# Nanobody contacts on the acidic face of a Haloarculaceae Hsp20

A lone tyrosine stands among the glutamates, valines and threonines of this site, a largely β-strand surface on an Hsp20/alpha crystallin family protein from Haloarculaceae. Every structure and binding outcome here is computed, with nothing measured.

Target sequence: MTTHHPQHEVELYREDDTYVVVAELPEAEREAIDVDWTEGHLNIAAEVNTDDRRRVVTRRLSFPKEIDPDGITATYEDDVLEVTLPIIGEGRPQALRIDVE

Starting nanobody: QVQLVESGGGSVQAGGSLRLSCAASGNKRSRRLMGWFRQAPGKEREGVAALFSLGGSTYYADSVKGRFTVSLDNAKNTVYLQMNSLKPEDTALYYCAAAAYGLRRDLSNPDSYKYWGQGTQVTVSA

A model of the two together, with the target as the first chain:
């Protein structure tokens, strides 16, 4: 059983050659959800209602692999925003790898 | 719009096994959460098992843990319920259900699901 949290969560998943971002945005108006790709980041901003409170959700996300910005899609249904980001490469050059012990 | 078609129901003796299938079509985003429910005559519909397609999280009712396994074949858009060590109390009409993923939804509650199949009958004889 998950602990109740009064905040809105955004989760990142990988499905095949895409990243899938899932954001719960209850009672948002589709036209008031702002999604853009700027400087290698996905930006999400929306106003939502939860537990009789009006809240602002803002998220700025980066990704470990290179994304095709022209292939990014976003859909809002049933209070959930889903953003799909196609992967086209390995992304940033490798920096210093740190071994996990 | 999501459509769900169950199959694989039938009659089996206690201790036997069946595998139910739920073929799903329509918007994948609207069916990220998929679950199995059952309803015996005179009883309320109850959650059996559920699966979140992106993270692999699962839920099982206590009465079926260790006997039933829910799984997903992404290539076929099909959710399975493998039912082993079946008991007469497992006799019911089994339904497949789907919804968009809500981060705080109760996976066992039928009100969490928007789309439903027509059901497939499972009968377990003593």
């Amino acid at each position: 059983m998950t602990t109740h949290h009064p905040q809105h969560e955004v989760e990142l998943y990988r499905e095949d050659d895409t990243y899938v971002v899932v954001a719960e945005l209850p009672e948002a108006e589709r036209e008031a959800i702002d999604v853009d790709w700027t400087e290698g980041h996905l930006n999400i901003a929306a106003e939502v209602n939860t537990d009789d409170r009006r809240r602002v959700v803002t998220r700025r996300l980066s990704f470990p692999k290179e994304i095709d910005p022209d292939g990014i899609t976003a859909t809002y249904e049933d209070d959930v925003l889903e953003v799909t980001l196609p992967i086209i490469g390995e992304g940033r050059p490798q920096a210093l790898r740190i071994d996990v012990e | 719009q999501v459509q769900l078609v169950e199959s694989g129901g039938g009659s089996v003796q206690a201790g036997g096994s069946l595998r139910l299938s739920c073929a799903a079509s329509g918007n994948k985003r609207s069916r990220r959460l998929m679950g199995w429910f059952r309803q015996a005559p005179g009883k309320e519909r109850e959650g059996v098992a559920a699966l979140f397609s992106l993270g692999g999280s699962t839920y099982y009712a206590d009465s079926v843990k260790g006997r039933f396994t829910v799984s997903l074949d992404n290539a076929k858009n099909t959710v399975y319920l493998q039912m082993n060590s079946l008991k007469p109390e497992d006799t019911a009409l089994y339904y497949c259900a789907a919804a968009a993923y809500g981060l705080r939804r109760d996976l066992s509650n039928p009100d969490s699901y928007k789309y439903w199949g027509q059901g497939t009958q499972v009968t377990v004889s003593a």

Numbering is sequential along each chain and follows no antibody scheme. All mutations are in the binder, and each candidate is made from the best design so far.

## CDR3 and CDR2 across the strands

With leucine 103 changed to phenylalanine, the binder is predicted to hold the target as before. Either side chain at this CDR3 position lies against target Glu9, Glu11 and Glu24. The ring finds no new partners, and a backbone hydrogen bond to Glu24 disappears. Leucine stays.

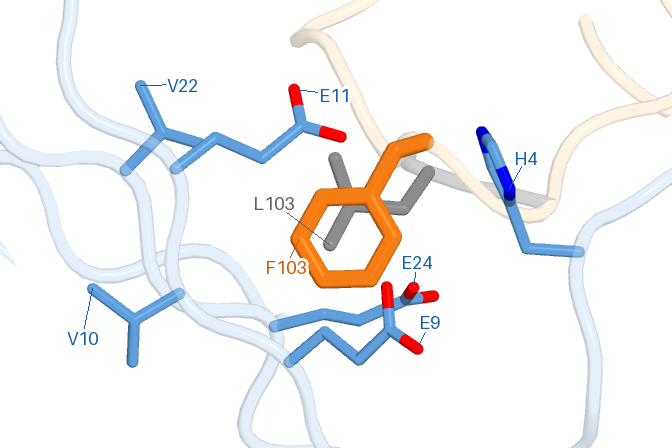
Leucine 103 to phenylalanine near target Glu9, Glu11 and Glu24, with the old side chain gray, the new one orange and target residues blue. Dashes in these pictures mark polar contacts in a single prediction; the discussion ignores those that don't recur across predictions.

The candidate combining phenylalanine 52 to isoleucine and leucine 54 to tyrosine is predicted to underperform the best design so far. The original CDR2 residues both touch target Tyr13, and Leu54 also reaches target Glu15 and Val20. The candidate cannot be placed reliably on the target, so its contacts offer no explanation, and it is dropped.

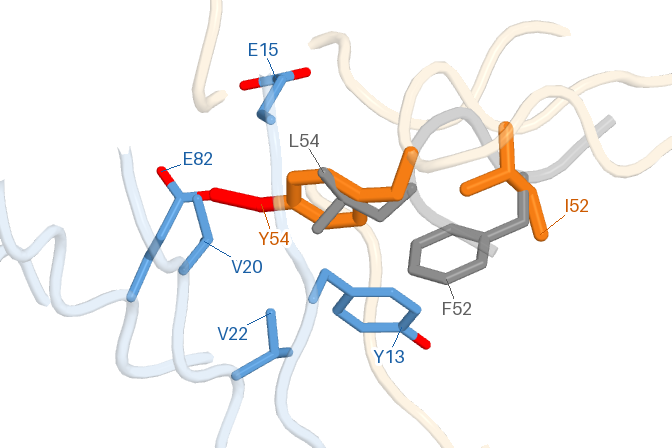
Leucine 54 to tyrosine and phenylalanine 52 to isoleucine, near target Tyr13, Glu15 and Val20.

For tyrosine 115 to arginine, predicted affinity stays level. The CDR3 tyrosine only grazes target Asp78, whereas arginine forms a salt bridge with Glu77. An ion pair may repay little more than the cost of shedding its water, and the mutation is not kept.

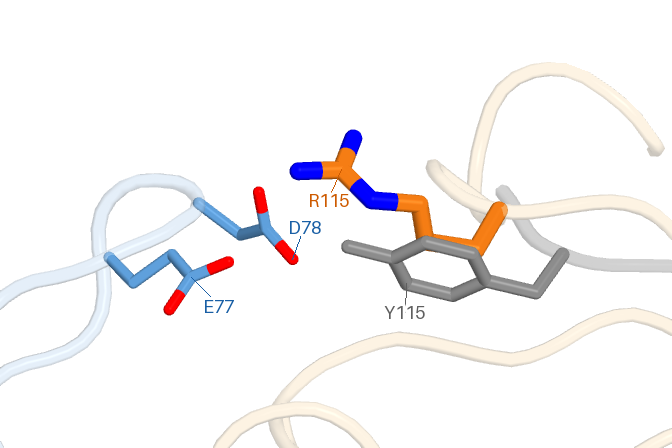
Tyrosine 115 to arginine beside target Glu77 and Asp78.

The alanine 100 to valine candidate looks, as modelled, like a better binder and becomes the best design so far. Alanine in CDR3 scarcely reaches target Glu77, Asp78 and Val80, while valine rests against Glu77 and Val80, probably filling spare room. Elsewhere, binder Arg29 gains contact with target Thr73 and Ala74, and binder Phe52 leaves Tyr13.

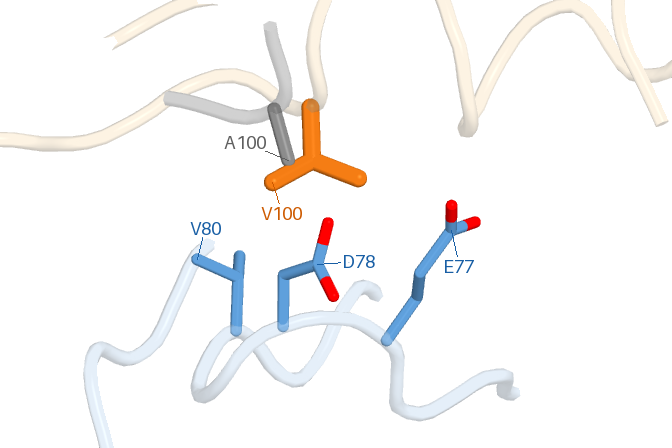
Alanine 100 to valine among target Glu77, Asp78 and Val80.

Tyrosine 101 to histidine with leucine 103 to phenylalanine appears beneficial to predicted binding, and both are kept. Position 101 in CDR3 trades its hydrogen bond and packing with target Tyr13 for a hydrogen bond to Glu11, still touching Val22. Phe103 lacks leucine's backbone bond but spreads beyond target Glu9 and Glu11 onto Val22, Ala23, Glu24 and Val80. Phenylalanine alone made no difference earlier, so its fit may depend on its neighbours.

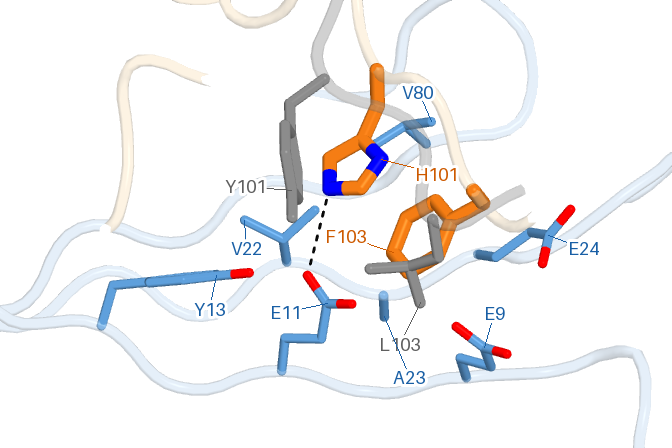
Tyrosine 101 to histidine and leucine 103 to phenylalanine, near target Glu11, Tyr13, Val22 and Val80.

Once phenylalanine 103 to leucine and arginine 104 to leucine are introduced, the binder is expected to bind more loosely. Leu103 covers only target Glu9 and Glu11. Leu104 gives up arginine's salt bridge to target Glu9 and its hydrogen bond to the Pro6 backbone, and binder His101 loses its bond to Glu11. Lost packing and lost charge could both contribute, and neither mutation is kept.

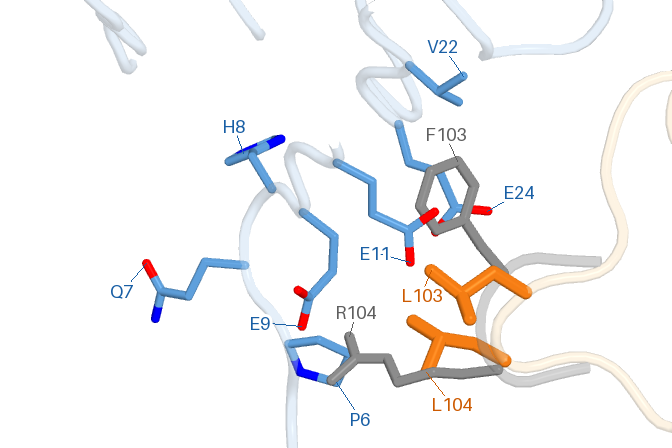
Phenylalanine 103 to leucine and arginine 104 to leucine, near target Pro6, Glu9 and Glu11.

A candidate carrying serine 57 to isoleucine, histidine 101 to arginine, phenylalanine 103 to leucine and arginine 104 to leucine is predicted to underperform, and is discarded. Position 57 in CDR2 has no lasting contact in either form. Arg101 only brushes target Glu24 and Val80, without histidine's bond to Glu11, while Leu103 covers less than the ring and Leu104 disengages. Positive charge apparently needs the right placement, even on so acidic a surface.

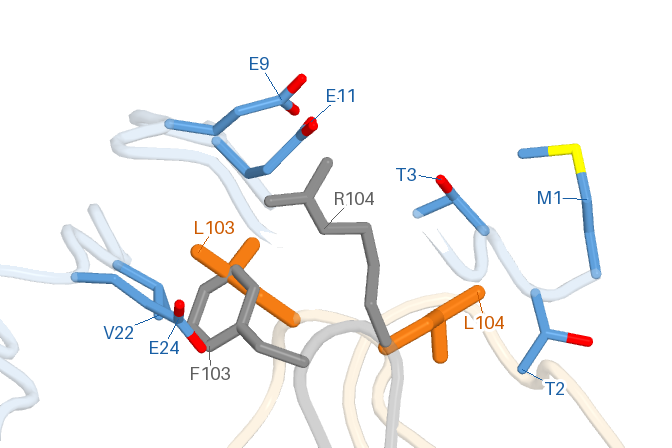
Phenylalanine 103 to leucine and arginine 104 to leucine, near target Glu9, Glu11 and Glu24.

## CDR1 and the threonine patch

For arginine 29 to threonine, predicted affinity falls sharply. This CDR1 arginine hydrogen bonds to target Thr73, Thr75 and Thr84 and pairs with Glu82, whereas the short, neutral threonine holds on to nothing. The binder shifts, parting its Ser30 from target Glu77 and its Arg32 from target Glu15. Arg29 seems to anchor the whole pose, and it stays.

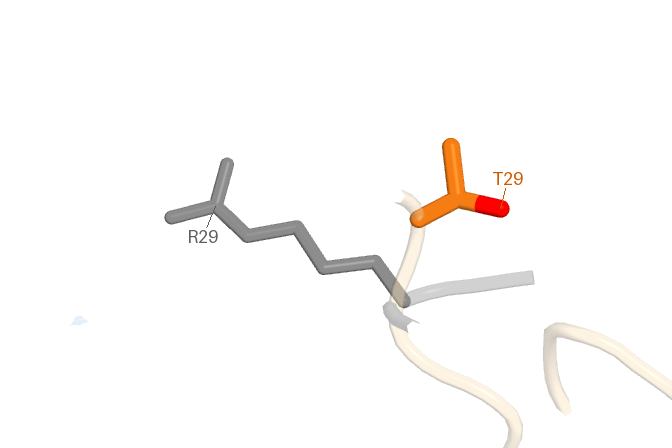
Arginine 29 to threonine, with the old binder laid onto the new pose.

## The CDR3 tip around target Glu9 and Glu11

The phenylalanine 103 to histidine candidate looks like a better binder in the prediction and is carried forward. Histidine covers less of the target but adds hydrogen bonds to Glu9 and Glu11 while still lying against them, and binder Lys28 gains a salt bridge to target Glu15. A polar ring plausibly suits these carboxylates well enough to offset the lost packing.

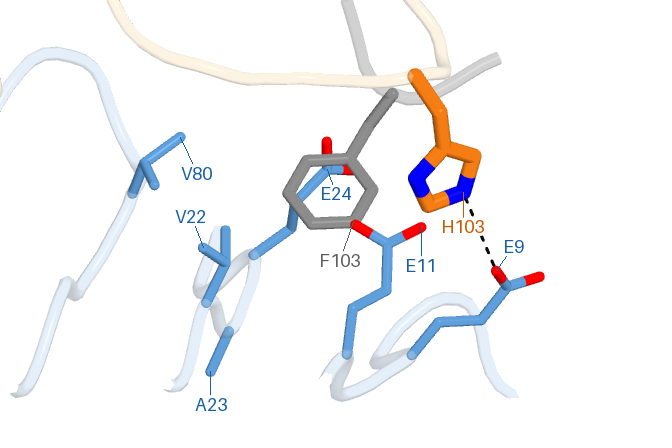
Phenylalanine 103 to histidine near target Glu9, Glu11 and Val22.

Glycine 102 to proline appears detrimental to computed binding and is set aside. Glycine skims target Glu24, and proline makes no lasting contact. Despite some packing gained elsewhere, binder His101 loses its contacts with target Tyr13, and His103 no longer rests on target Glu9. Proline's restricted backbone may misplace these particular neighbours.

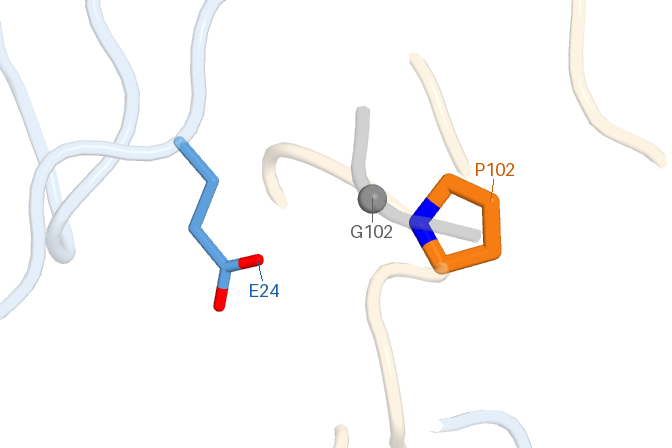
Glycine 102 to proline beside target Glu24.

With phenylalanine 52 to valine, alanine 99 to glycine, glycine 102 to proline and histidine 103 to phenylalanine, the binder is predicted to bind far more tightly, and all four are kept. Positions 52, 99 and 102 have no stable hold on the target. Phe103 exchanges histidine's hydrogen bonds for broad packing that again includes target Val22, Ala23, Glu24 and Val80.

The contacts do not explain so large a gain, since proline alone did harm and histidine had beaten phenylalanine. The combination may favor a different loop shape, but no single mutation can take the credit.

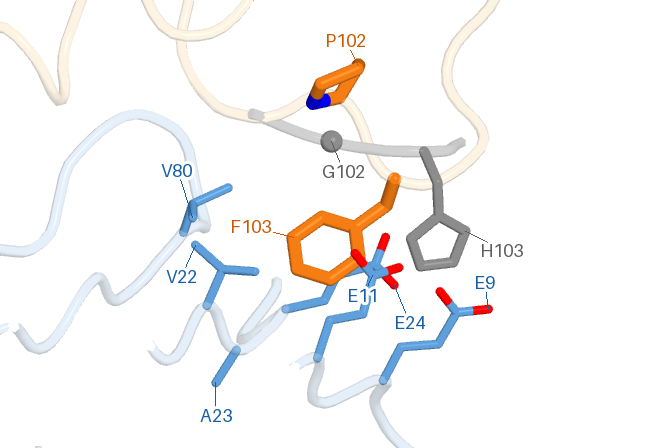
Histidine 103 to phenylalanine and glycine 102 to proline, near target Glu9, Glu11, Val22 and Glu24.

## CDR1 and CDR3 in the middle of the site

Serine 30 to lysine with arginine 32 to lysine is predicted to underperform the best design so far by a wide margin, and is dropped. Lys30 swaps serine's hydrogen bond to target Glu77 for a salt bridge to Asp78. Arg32 bridges target Glu15 and Glu82, but Lys32 hardly reaches Glu82. Binder Lys28 also loses its salt bridge, and Arg29 its bonds to target Thr73. CDR1 is now more positive, which suggests that geometry matters more than net charge.

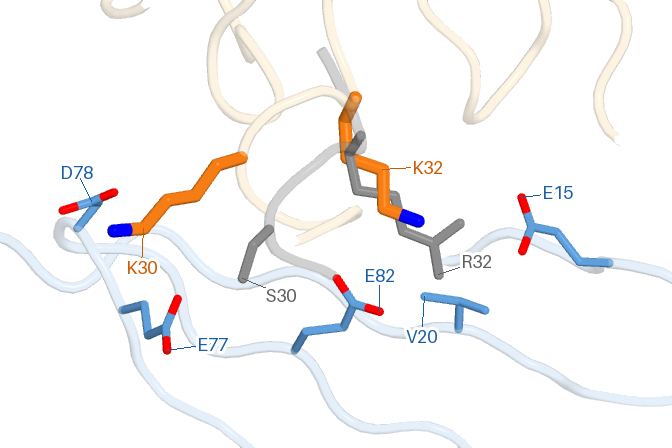
Serine 30 to lysine and arginine 32 to lysine, near target Glu15, Glu77, Asp78 and Glu82.

For histidine 101 to leucine, modelled affinity falls steeply. Leucine preserves the packing against target Tyr13 and Val22 but cannot hydrogen bond to Glu11. As this is the only mutation, that bond is the likeliest source of the difference. Histidine stays.

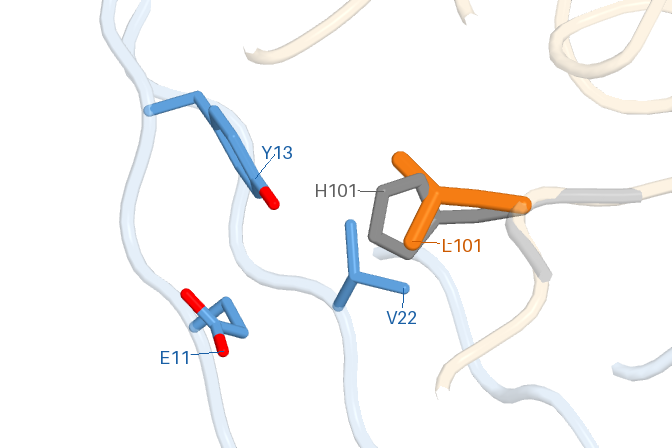
Histidine 101 to leucine among target Glu11, Tyr13 and Val22.

The candidate with serine 30 to glutamate and histidine 101 to tyrosine looks, as computed, like a worse binder and is not kept. Glu30 puts a negative charge beside target Glu77, where serine made a hydrogen bond. Tyr101 retains the packing but bonds to target Tyr13 instead of Glu11. Either change could account for the decline.

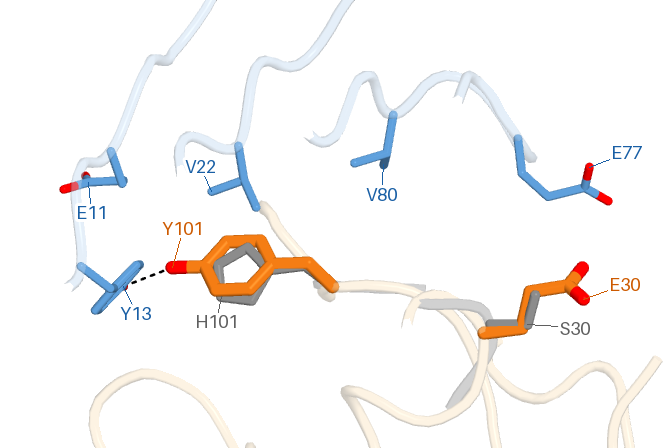
Serine 30 to glutamate and histidine 101 to tyrosine, near target Glu11, Tyr13 and Glu77.

## CDR2 at target Tyr13, and the surrounding loops

Leucine 54 to isoleucine with valine 100 to threonine appears detrimental to predicted binding, and both are dropped. Ile54 touches target Tyr13 but no longer Val20. Thr100 brings a hydroxyl to the contact with target Glu77 and Val80 and loses Asp78, whose backbone also loses its bond to binder Arg105. Both replacements seem to fit less well despite their similar size, though their effects cannot be separated.

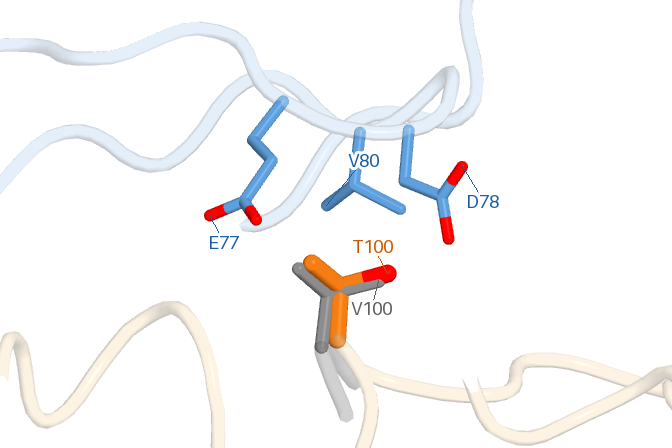
Valine 100 to threonine among target Glu77, Asp78 and Val80.

With leucine 54 changed to tyrosine, the binder is expected to bind more loosely, so leucine stays. Tyrosine still touches target Tyr13 and Val20, and adds packing and a hydrogen bond with Glu15. However, binder Lys28 and Arg32 lose their salt bridges to that same glutamate, and His101 comes off Tyr13. The new bond probably displaces more valuable ones.

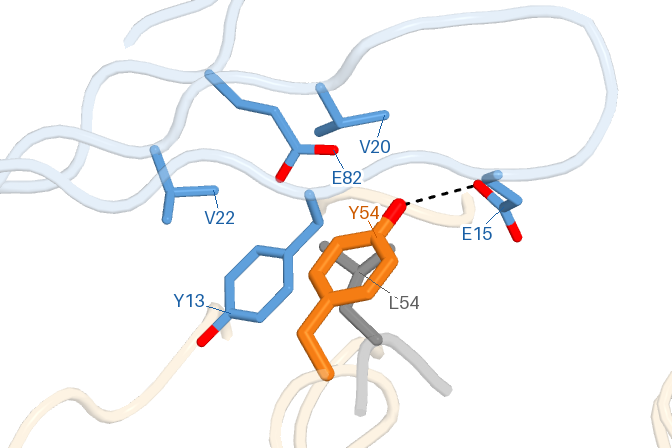
Leucine 54 to tyrosine near target Tyr13, Glu15 and Val20.

The set of arginine 32 to glycine, leucine 54 to isoleucine, phenylalanine 103 to glycine and arginine 105 to leucine is predicted to underperform badly, and is discarded. It removes the side chain that bridges target Glu15 and Glu82 and the broadly packed CDR3 ring, and alters residues touching target Val20 and Asp78. No dependable pose emerges, so the new contacts are unknown.

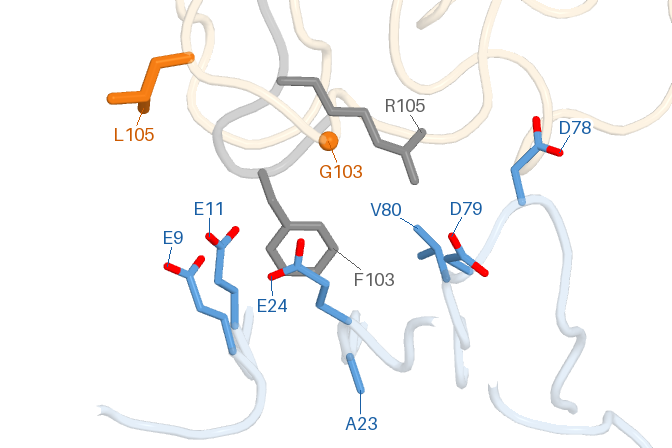
Phenylalanine 103 to glycine and arginine 105 to leucine, laid onto the earlier design's pose near target Glu9, Glu11, Asp78 and Val80.

For glycine 55 to proline, predicted affinity stays level. Proline turns a glancing CDR2 contact with target Tyr13 into packing, apparently too small a change to matter. Glycine is retained.

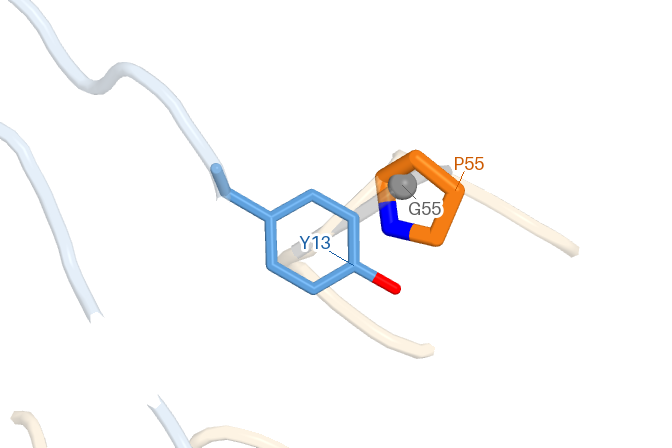
Glycine 55 to proline beside target Tyr13.

The candidate with arginine 29 to lysine, leucine 54 to valine, phenylalanine 103 to leucine and lysine 114 to glutamate looks like a far worse binder in the prediction, and is dropped. Lys29 still bonds to target Thr73 and Thr84 but loses the hydrogen bond to Thr75 and the salt bridge to Glu82. Val54 keeps leucine's partners, while Leu103 loses target Glu9 and Ala23. Glu114 replaces a salt bridge to target Glu77 with a like charge near Glu77 and Asp78, and binder His101 loses its bond to Glu11. Several of these losses may add up.

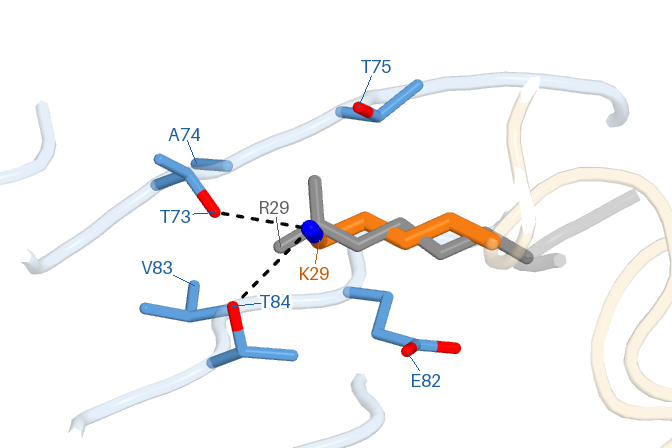
Arginine 29 to lysine near target Thr73, Thr75, Glu82 and Thr84.

## The whole interface

The best design overall carries phenylalanine 52 to valine, alanine 99 to glycine, alanine 100 to valine, tyrosine 101 to histidine, glycine 102 to proline and leucine 103 to phenylalanine. It is predicted to bind far better than the start, with a confidently modelled interface.

Final sequence: QVQLVESGGGSVQAGGSLRLSCAASGNKRSRRLMGWFRQAPGKEREGVAALVSLGGSTYYADSVKGRFTVSLDNAKNTVYLQMNSLKPEDTALYYCAAGVHPFRRDLSNPDSYKYWGQGTQVTVSA

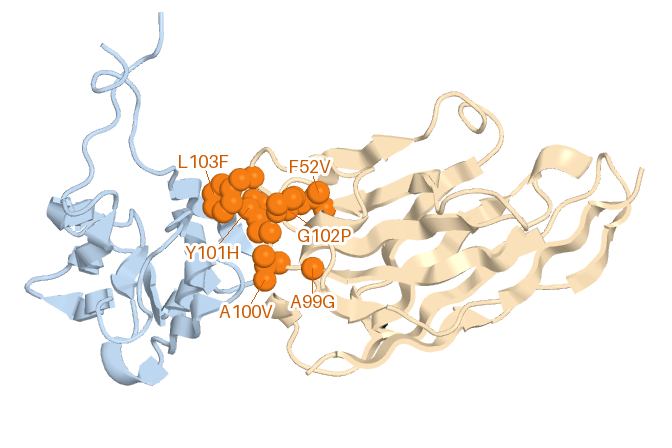
The final complex, with the target pale blue, the binder pale orange and the side chains that differ from the start as orange spheres.

The predictions favor well-placed arginines in CDR1: Arg29 for the target's threonines and Glu82 and, less directly tested, Arg32 for Glu15 and Glu82. Small, neutral Ser30 suits target Glu77, and Leu54 covers target Tyr13 and Val20 while leaving Glu15 to its salt bridges.

In CDR3 they favor a compact hydrophobic valine at 100, a histidine at 101 that both packs and bonds to target Glu11, and a ring at 103. That ring is phenylalanine in the company of Val52, Gly99 and Pro102, though histidine does better without them. Binder Arg104 and Lys114 supply positive partners for target Glu9 and Glu77.

The predictions disfavor shortening the CDR1 arginines, giving up the hydrogen bond from position 101 to target Glu11, and putting tyrosine at 54. Candidates that place an acidic side chain near target Glu77 also fare poorly, though none does so in isolation. An added contact is no guarantee of tighter predicted binding, and CDR3 mutations are best judged in combination.